Changing an antibody against a phage integrase domain

The antibody Fv studied here covers a patch of helices and loops on the N-terminal SAM-like domain of a phage integrase from Thomasclavelia cocleata. The patch mixes hydrophobic side chains with asparagines and charged groups. All structures and effects described here are computed, not measured.

Target sequence: MVFKNILNEVYYEYMEYEGKQVRGYNTIVYYENTMKNYIENSIGRMKIRFIKYKQLQDYFNELEKNKSHTTAVNAKKVIFATL

Starting design: VH: QVQLPESGPRLVKPSETLSLTCSVSGESIDSILYWWTWIRQHPGKGLEWIGNILSGVSPVYSPSLKTRLTISIDTSKNQFYLRLNSATAADTAVYYCARFPAPGLESPENPRLGPVWGQGTTVTVSS VL: DIVMTQSPLSLPVTPGEPASISCRSSQSLLHSNGDTNLDWYLQKPGQSPQLLIYLVSNRASGVPDRFSGSGSGTYFTLKISRVEAEDVGVYYCMQKSELPYTFGQGTKVEIK

Folding the sequences together gives this model.
């Protein structure tokens, strides 16, 4: 049976058992800051299987406009590292 | 133009359920760019946040109302809802729906994502 | 919960003169993403709250430039450079840095 997981929960499980063991210190800090700043209280609360491509694209586009291309790319990296 | 009219019964008897609808027009409620929000204002007093909902996510509730409160969303009707069980006279207020931008999305260069409020609807809880 | 405290709570004004309202938060409103999530609203008699200033200092669309906001951290100010009769109502500061969103008590501005 495939478990239905919230993005936040899958991210923290990944970091606990794999991500911190294979990523450098600066990347770990960056991932955790990106989660705290943008994802945890937004898309991170959604079940992964219900996240639509258009929702992701709209979110990344607005984040790029409001903050930066780099911020948007890093949010993508965090989300897709979790998937 | 985004609009958020509130609707529902203006008079609610004590112990009954207060039920309100926010009808969103001018944008899709299925957007994850915004928290869809209920706020109320008691007679002659300030503003109180009630709760938020994001499409596809469990709502977040005010701790003082959590045990009586349900907020839900229907994307097919582009509406979100407030249900407050076991109403008392203390629940008499003007109720507003609103949207607030998700973290990091609001900026002076792109103000269109800013907060939007409904007109408000008065609900009286009385015998 | 972040407590928002406004001063003064009542502000009688003479048209043409400046006015100033302060708002203090019980903790910093600077979010780790760099935003300071402090807004100002005006509620005119019989109306819903209308956004005046967002993110400390940015005027909402259609808001006259006689309104300005400033501040940082825990202390914020709304200024009206020349009060007009249409500016009467109750002014609220609001934080949206964390849930629950919280509001100041309101400042009632009225013509003396």
């Amino acid at each position: 049976m495939v478990f239905k997981n919230i993005l936040n929960e899958v991210y923290y499980e990944y970091m606990e058992y794999e991500g911190k063991q294979v990523r450098g210190y600066n990347t770990i800090v960056y991932y955790e800051n990106t989660m705290k700043n943008y994802i945890e209280n937004s898309i991170g609360r959604m079940k992964i299987r219900f996240i639509k491509y258009k929702q992701l694209q709209d979110y990344f586009n607005e984040l790029e406009k409001n903050k930066s291309h780099t911020t948007a790319v890093n949010a993508k990296k965090v989300i897709f590292a979790t998937l | 133009q985004v609009q958020l009219p509130e609707s529902g019964p203006r008079l609610v008897k004590p112990s009954e359920t207060l039920s309100l609808t926010c009808s969103v027009s001018g944008e899709s409620i299925d957007s994850i760019l915004y928290w869809w929000t209920w706020i109320r204002q008691h007679p002659g007093k300030g503003l109180e946040w009630i709760g938020n909902i994001l499409s596809g996510v469990s709502p977040v509730y005010s701790p003082s109302l959590k045990t009586r409160l349900t907020i839900s969303i229907d994307t097919s009707k582009n509406q979100f809802y407030l249900r407050l069980n076991s109403a008392t006279a203390a629940d008499t207020a003007v109720y507003y729906c609103a949207r607030f931008p998700a973290p990091g999305l609001e900026s002076p260069e792109n103000p269109r994502l800013g907060p939007v409020w409904g007109q408000g609807t008065t609900v009286t809880v009385s015998s | 919960d972040i407590v928002m405290t406004q001063s003064p709570l009542s502000l009688p004004v003479t048209p043409g003169e400046p006015a100033s309202i302060s708002c203090r938060s019980s903790q910093s409103l600077l979010h780790s993403n760099g935003d300071t999530n402090l807004d100002w609203y005006l509620q005119k008699p019989g109306q819903s709250p209308q956004l005046l200033i967002y993110l400390v200092s940015n005027r909402a669309s259609g808001v006259p430039d006689r309104f300005s906001g400033s501040g940082s951290g825990t202390y914020f100010t709304l200024k009206i450079s020349r009060v007009e009769a249409e500016d009467v109502g109750v002014y609220y500061c609001m934080q949206k840095s964390e849930l629950p969103y919280t509001f100041g008590q309101g400042t009632k501005v009225e013509i003396k």

Heavy-chain residues carry the prefix H:, light-chain residues carry L:, and target residues have no prefix. Numbering runs sequentially along each chain. Each step is made from, and compared with, the current lead, which at first is the starting design.

Problem 1. H:L105 in CDR-H3 rests against E62 and L63. What follows from changing L to N at position H:105?

Solution. Computed binding goes down, and the lead stays. The variant cannot be placed reliably on the target. A polar amide is probably a poor substitute for leucine beside the hydrophobic L63.

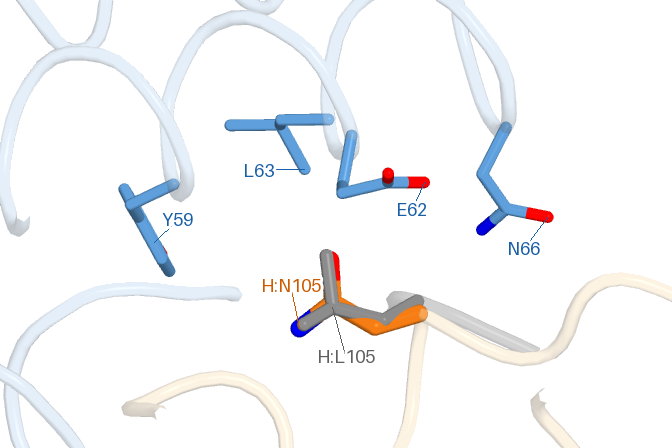
L to N at H:105, overlaid on the lead's pose near Y59, E62, L63 and N66, with the old side chain gray, the new one orange and target residues blue. Here and below, any dashes link polar atoms that lie close in one sampled model; only those that persist from model to model count as bonds in the text.

Problem 2. This step changes E to K at position H:109, a CDR-H3 site without a stable target contact, and H to K at position L:31, a CDR-L1 site lying against N37. How does the pair fare?

Solution. It is predicted to be beneficial and becomes the current lead. H:K109 grazes K65, N66 and K67, and L:K31 grazes N37. Elsewhere, H:W35 meets N41, H:V60 meets R45 and the H:G104 backbone hydrogen-bonds to K67, while H:S107 loses a hydrogen bond to N66. The lysines' faint contacts explain little, and neither can be credited alone.

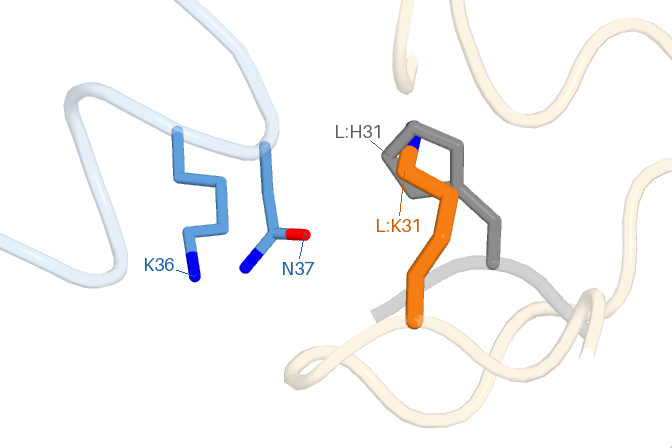
H to K at L:31, beside K36 and N37.

Problem 3. H:L105 now contacts Y59, E62 and L63, with a backbone hydrogen bond to N66, and L:S32 hydrogen-bonds to N33 and N37. What happens with L to G at position H:105 and S to N at position L:32?

Solution. The variant is expected to be a much weaker binder and is dropped. Its position on the target is uncertain. Glycine removes a hydrophobic side chain and loosens the loop, a plausible cause, though the light-chain change may contribute.

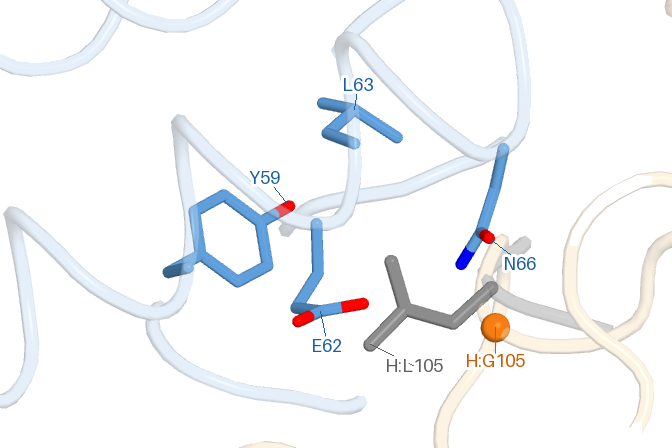
L to G at H:105, with Y59, E62, L63 and N66.

Problem 4. H:L54 in CDR-H2 touches S42 and M46. In CDR-H3, the H:G104 backbone bonds to K67, and H:S107 lies against N66 and bonds to its backbone. What do L to N at position H:54, G to S at position H:104 and S to F at position H:107 do together?

Solution. Computed binding falls sharply, so the lead is unchanged. H:N54 has no lasting contact. H:S104 meets Y38 and bonds to Y59, H:F107 lies against N66 and K67, and H:L33 reaches D58. However, CDR-H3 hydrogen bonds to N66 and K67 disappear, as does the bond from L:N33 to Y38. The new contacts apparently cannot offset these losses.

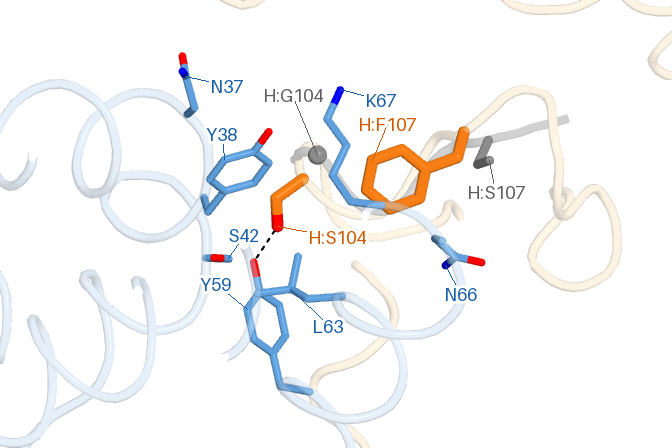
G to S at H:104 and S to F at H:107, among N37, Y38, Y59, N66 and K67.

Problem 5. L:L99 in CDR-L3 only brushes N41. Does changing L to V at position L:99 matter?

Solution. The change is predicted to be neutral and is not kept. Valine makes no consistent contact, while the H:S58 backbone gains a bond to R45. The leucine probably had little to lose.

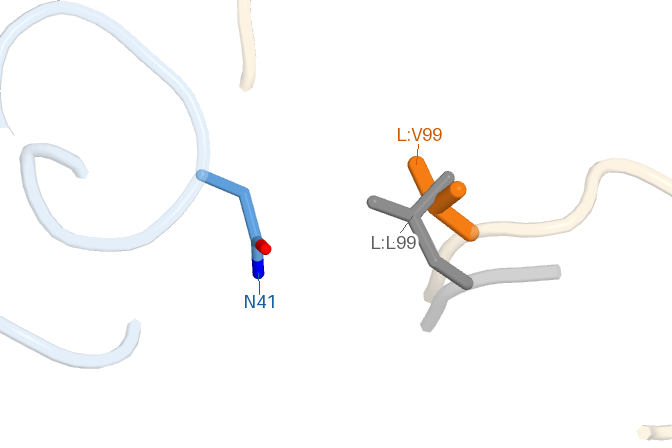
L to V at L:99, near N41.

Problem 6. H:V60 rests on R45, H:L105 contacts Y59, E62, L63 and N66, and L:S32 bonds to N33 and N37. What comes of V to T at position H:60, L to Y at position H:105 and S to D at position L:32?

Solution. The set is predicted to be strongly deleterious and is discarded. No dependable binding arrangement emerges. Tyrosine may be too bulky for the leucine's site, but the other changes could also be responsible.

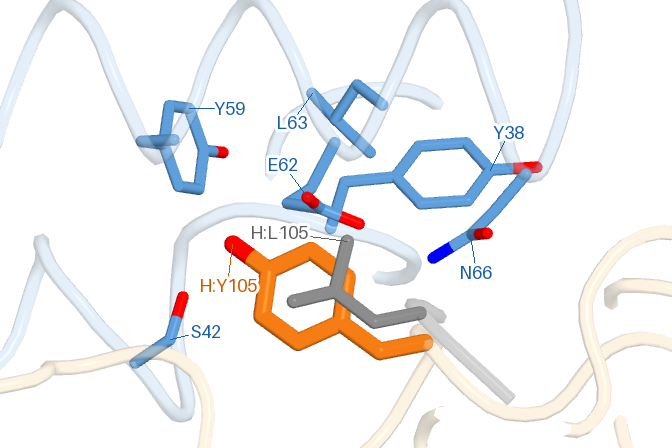
L to Y at H:105, with Y38, Y59, E62, L63 and N66.

Problem 7. L:N33 in CDR-L1 lies against N37 and Y38 and hydrogen-bonds to Y38. What is the effect of N to H at position L:33?

Solution. A weaker binder is expected, and the lead holds. Histidine touches the target's N33 and makes a backbone bond to N37, but leaves Y38. L:S32 loses its bond to N37, H:E106 its backbone bond to K67 and H:N110 its packing with N66. The ring seems unable to reproduce the compact amide's fit at Y38.

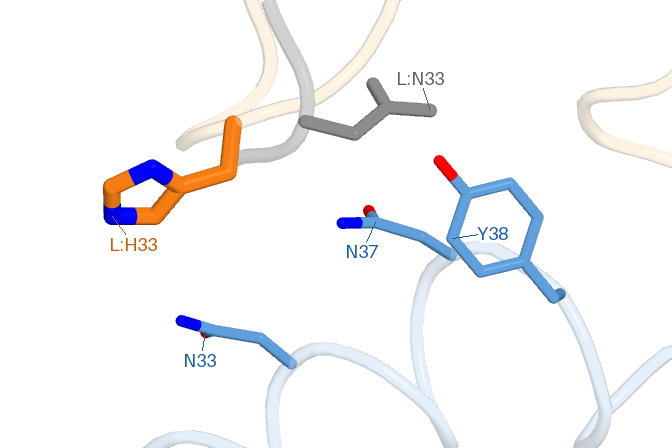
N to H at L:33, facing the target's N33, N37 and Y38.

Problem 8. H:L33 in CDR-H1 leans on E62. How does L to N at position H:33 turn out?

Solution. Computed binding stays about level, and the change is not adopted. Asparagine touches E62 too, suggesting that this contact does not require a hydrophobic side chain.

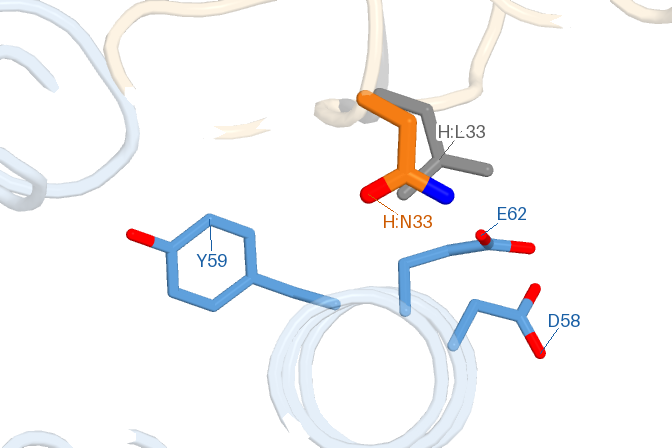
L to N at H:33, near D58, Y59 and E62.

Problem 9. H:V57 in CDR-H2 sits against R45 and M46. What does V to A at position H:57 do?

Solution. Computed binding goes up greatly, making this the current lead. Alanine keeps both contacts, H:G56 gains a backbone-to-backbone hydrogen bond with K47, and the H:P59 backbone bonds to R45. The smaller side chain likely lets the two loops approach closely enough to pair their backbones.

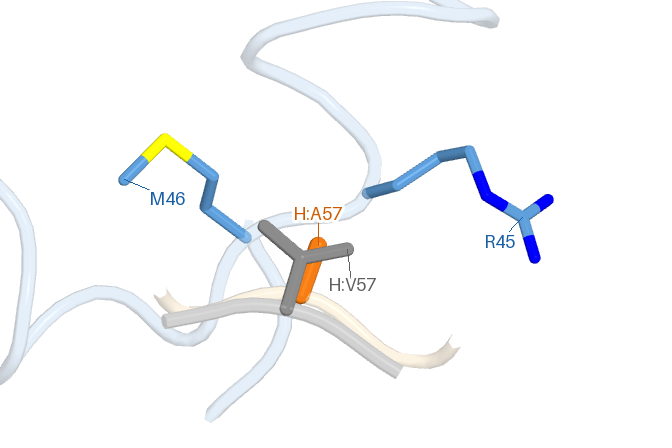
V to A at H:57, against R45 and M46.

Problem 10. H:W35 in CDR-H1 bonds to the N41 backbone and contacts N41 and R45. H:L105 touches Y59, E62, L63 and N66, and L:S32 bonds to N37. What results from W to Y at position H:35, L to P at position H:105 and S to G at position L:32?

Solution. The combination is predicted to be deleterious and is set aside. Proline preserves the leucine's contacts. Tyrosine keeps the hydrogen bond but not the packing, and glycine merely skims N37, although the L:N33 backbone now bonds there. CDR-H2 loses contacts with R45 and M46, so a looser hold on that target loop may be the cause.

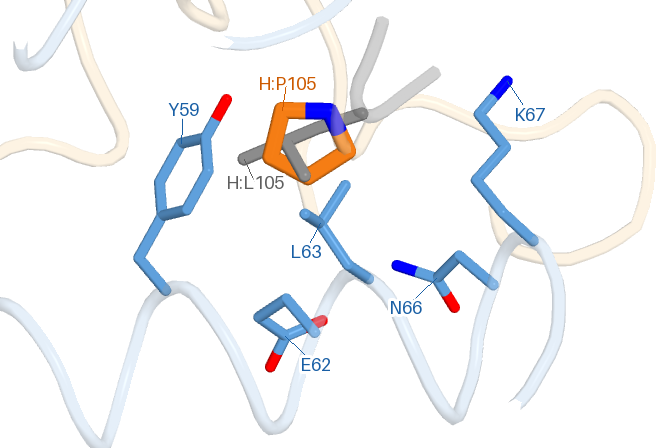
L to P at H:105, with Y59, E62, L63, N66 and K67.

Problem 11. The H:E106 backbone bonds to K67, H:L113 in CDR-H3 brushes E62 and N66, and L:L99 brushes N41. What about E to Q at position H:106, L to S at position H:113 and L to F at position L:99?

Solution. This variant is expected to be a stronger binder and takes over as the current lead. L:F99 settles against N41, H:S113 skims N66 and H:Q106 has no stable contact. The H:P59 bond to R45 is lost. The aromatic ring may fill space beside N41, but no step isolates its contribution.

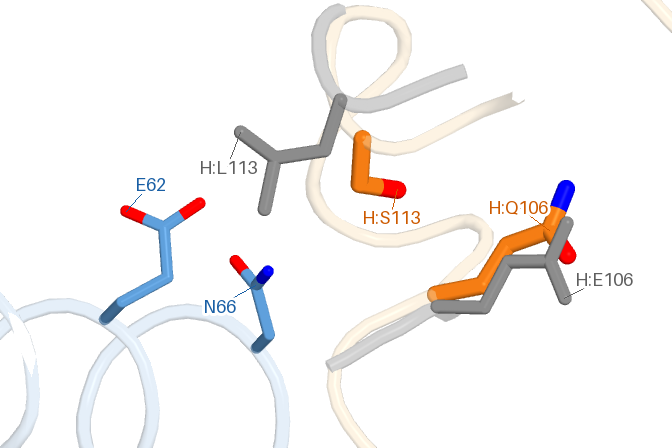
L to S at H:113 and E to Q at H:106, with E62 and N66.

Problem 12. H:G104 lightly touches N37, Y38 and K67, while L:N33 contacts N37 and bonds to Y38. How do G to L at position H:104 and N to H at position L:33 fare?

Solution. Computed binding drops steeply, and both are left behind. H:L104 contacts Y59, E62 and L63, while H:L105 loses Y59 and L63, so the new leucine seems to displace its neighbor. H:P103 leaves N41, and the H:Q106 backbone bonds to K67. Histidine, already unfavorable alone, again abandons Y38 for the target's N33.

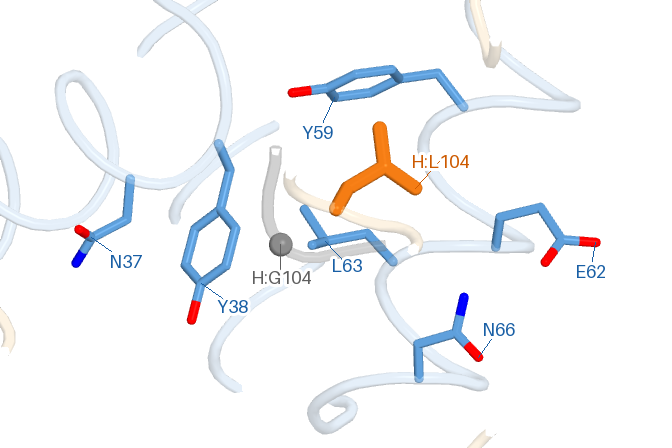
G to L at H:104, among N37, Y38, Y59, E62 and L63.

Problem 13. H:L33 contacts Y59 and E62, H:L105 contacts Y59, E62, L63 and N66, and L:D35 in CDR-L1 forms a salt bridge with K67. What follows from L to F at position H:33, L to D at position H:105 and D to E at position L:35?

Solution. A far weaker binder is expected, so the lead remains. Phenylalanine adds D58 and glutamate keeps the salt bridge, but H:D105 only grazes E62 and N66, and H:D30 loses a hydrogen bond to Q55. Aspartate is the likeliest cause, since it offers little hydrophobic surface and brings negative charge near E62.

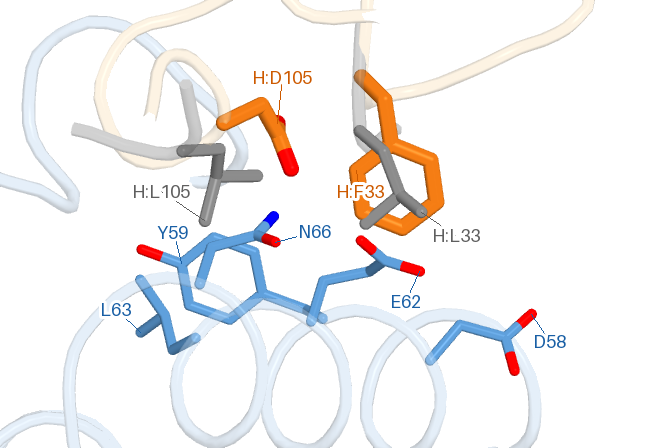
L to F at H:33 and L to D at H:105, with D58, Y59, E62, L63 and N66.

Problem 14. H:D30 in CDR-H1 forms a salt bridge with K52 and hydrogen-bonds to Q55. H:S107 bonds to the N66 backbone, and L:D35 pairs with K67. What happens with D to Y at position H:30, S to L at position H:107 and D to T at position L:35?

Solution. These changes are predicted to be highly deleterious and are not carried forward. Tyrosine lies against K52 and Q55, keeping its backbone bond, leucine touches N66 without bonding, and threonine scarcely reaches K67. H:L33 leaves Y59, H:K109 loses a bond to K67 and H:N110 loses one to E62. Removing the salt bridges probably accounts for much of the decline.

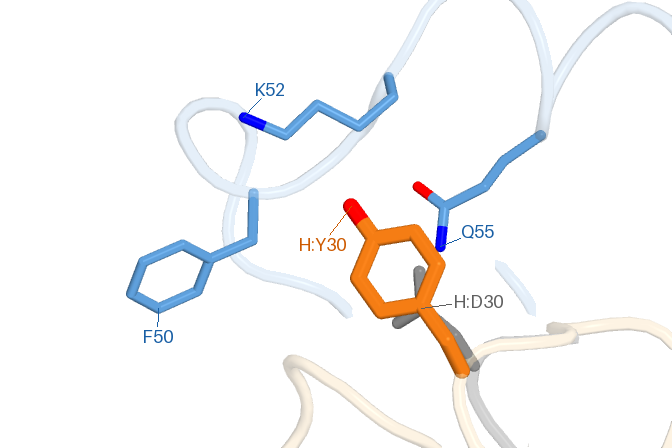
D to Y at H:30, beside F50, K52 and Q55.

Problem 15. H:L54 touches S42 and M46, H:P103 in CDR-H3 rests on N41, and L:N33 contacts N37 and bonds to Y38. What is the result of L to G at position H:54, P to E at position H:103 and N to Y at position L:33?

Solution. Computed binding goes down, leaving the lead in place. H:E103 bonds to N41, the CDR-H3 backbone gains bonds to K67 and L:F99 reaches R45. Yet glycine loses hold of the target, tyrosine shifts from Y38 to the target's N33 as histidine did, and L:S32 loses its bond to N37. These losses appear to outweigh the gains.

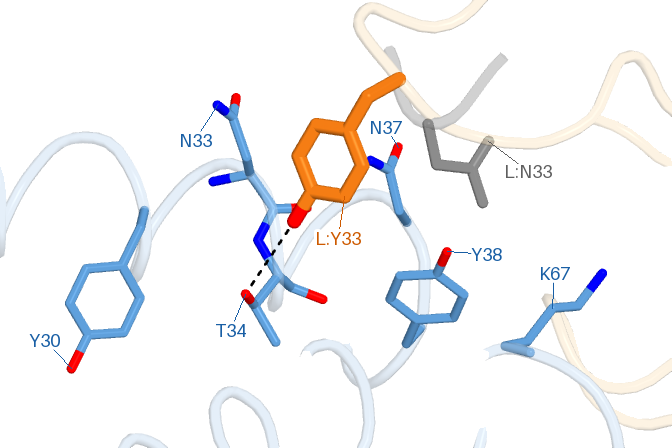
N to Y at L:33, near the target's N33, T34, N37 and Y38.

Problem 16. H:D30 engages K52 and Q55, H:I32 in CDR-H1 nestles among I43, M46, Q55 and Y59, and H:S113 skims N66. What do D to N at position H:30, I to W at position H:32 and S to N at position H:113 produce?

Solution. The variant is expected to be a weaker binder and is not retained. H:N113 bonds to E62, H:S107 gains a bond to N66 and L:K31 meets N37. But H:N30 gives up the salt bridge, H:W32 and H:L33 lose Y59, H:L54 leaves M46 and H:L105 loses its bond to N66. The missing charge and an oversized ring are both plausible causes.

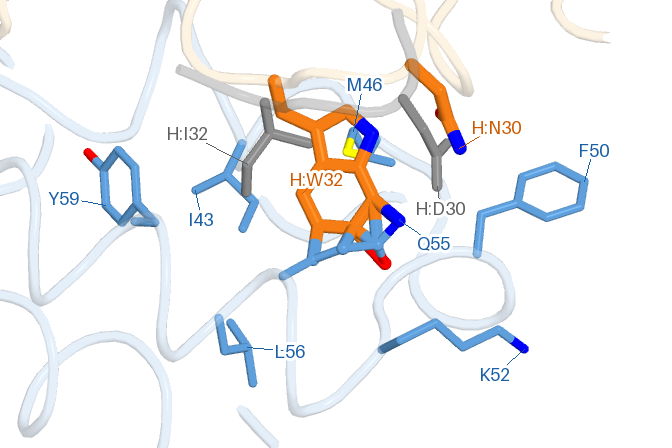
I to W at H:32 and D to N at H:30, with I43, M46, K52, Q55 and Y59.

The best design overall is the lead from step 11. It carries H:A57, H:Q106, H:K109, H:S113, L:K31 and L:F99. Its interface is predicted with confidence, and it is expected to be a much stronger binder than the starting design.

Final design: VH: QVQLPESGPRLVKPSETLSLTCSVSGESIDSILYWWTWIRQHPGKGLEWIGNILSGASPVYSPSLKTRLTISIDTSKNQFYLRLNSATAADTAVYYCARFPAPGLQSPKNPRSGPVWGQGTTVTVSS VL: DIVMTQSPLSLPVTPGEPASISCRSSQSLLKSNGDTNLDWYLQKPGQSPQLLIYLVSNRASGVPDRFSGSGSGTYFTLKISRVEAEDVGVYYCMQKSEFPYTFGQGTKVEIK

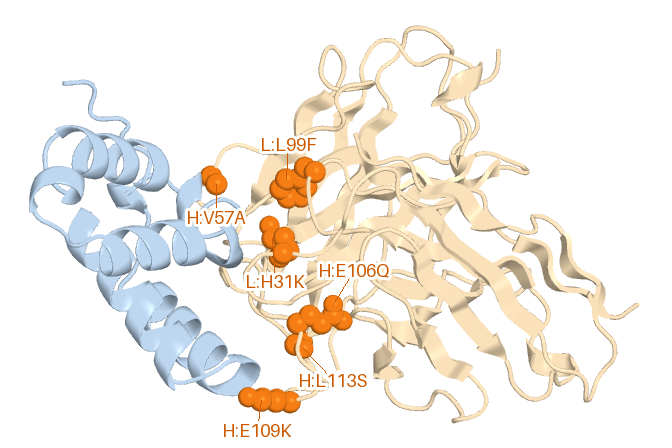
The final complex, with the target pale blue, the binder pale orange and side chains that differ from the start shown as orange spheres.

For this target, the predictions favor leucine at H:105 against Y59, E62 and L63, a small alanine at H:57 where CDR-H2 meets R45 through K47, and asparagine at L:33 beside Y38. Single changes support each of these choices. H:33 tolerates asparagine, and L:99 tolerates valine.

With less certainty, because the evidence comes from combined changes, the predictions favor acidic residues at H:30 and L:35 opposite K52 and K67, and aliphatic residues at H:32 and H:54 near M46. They also favor tryptophan at H:35 and phenylalanine at L:99 around N41, and serines at H:107 and L:32 to hydrogen-bond with N66 and N37. They argue against polar or charged replacements at H:105, a side chain at H:104, rings at L:33, and giving up the salt bridges.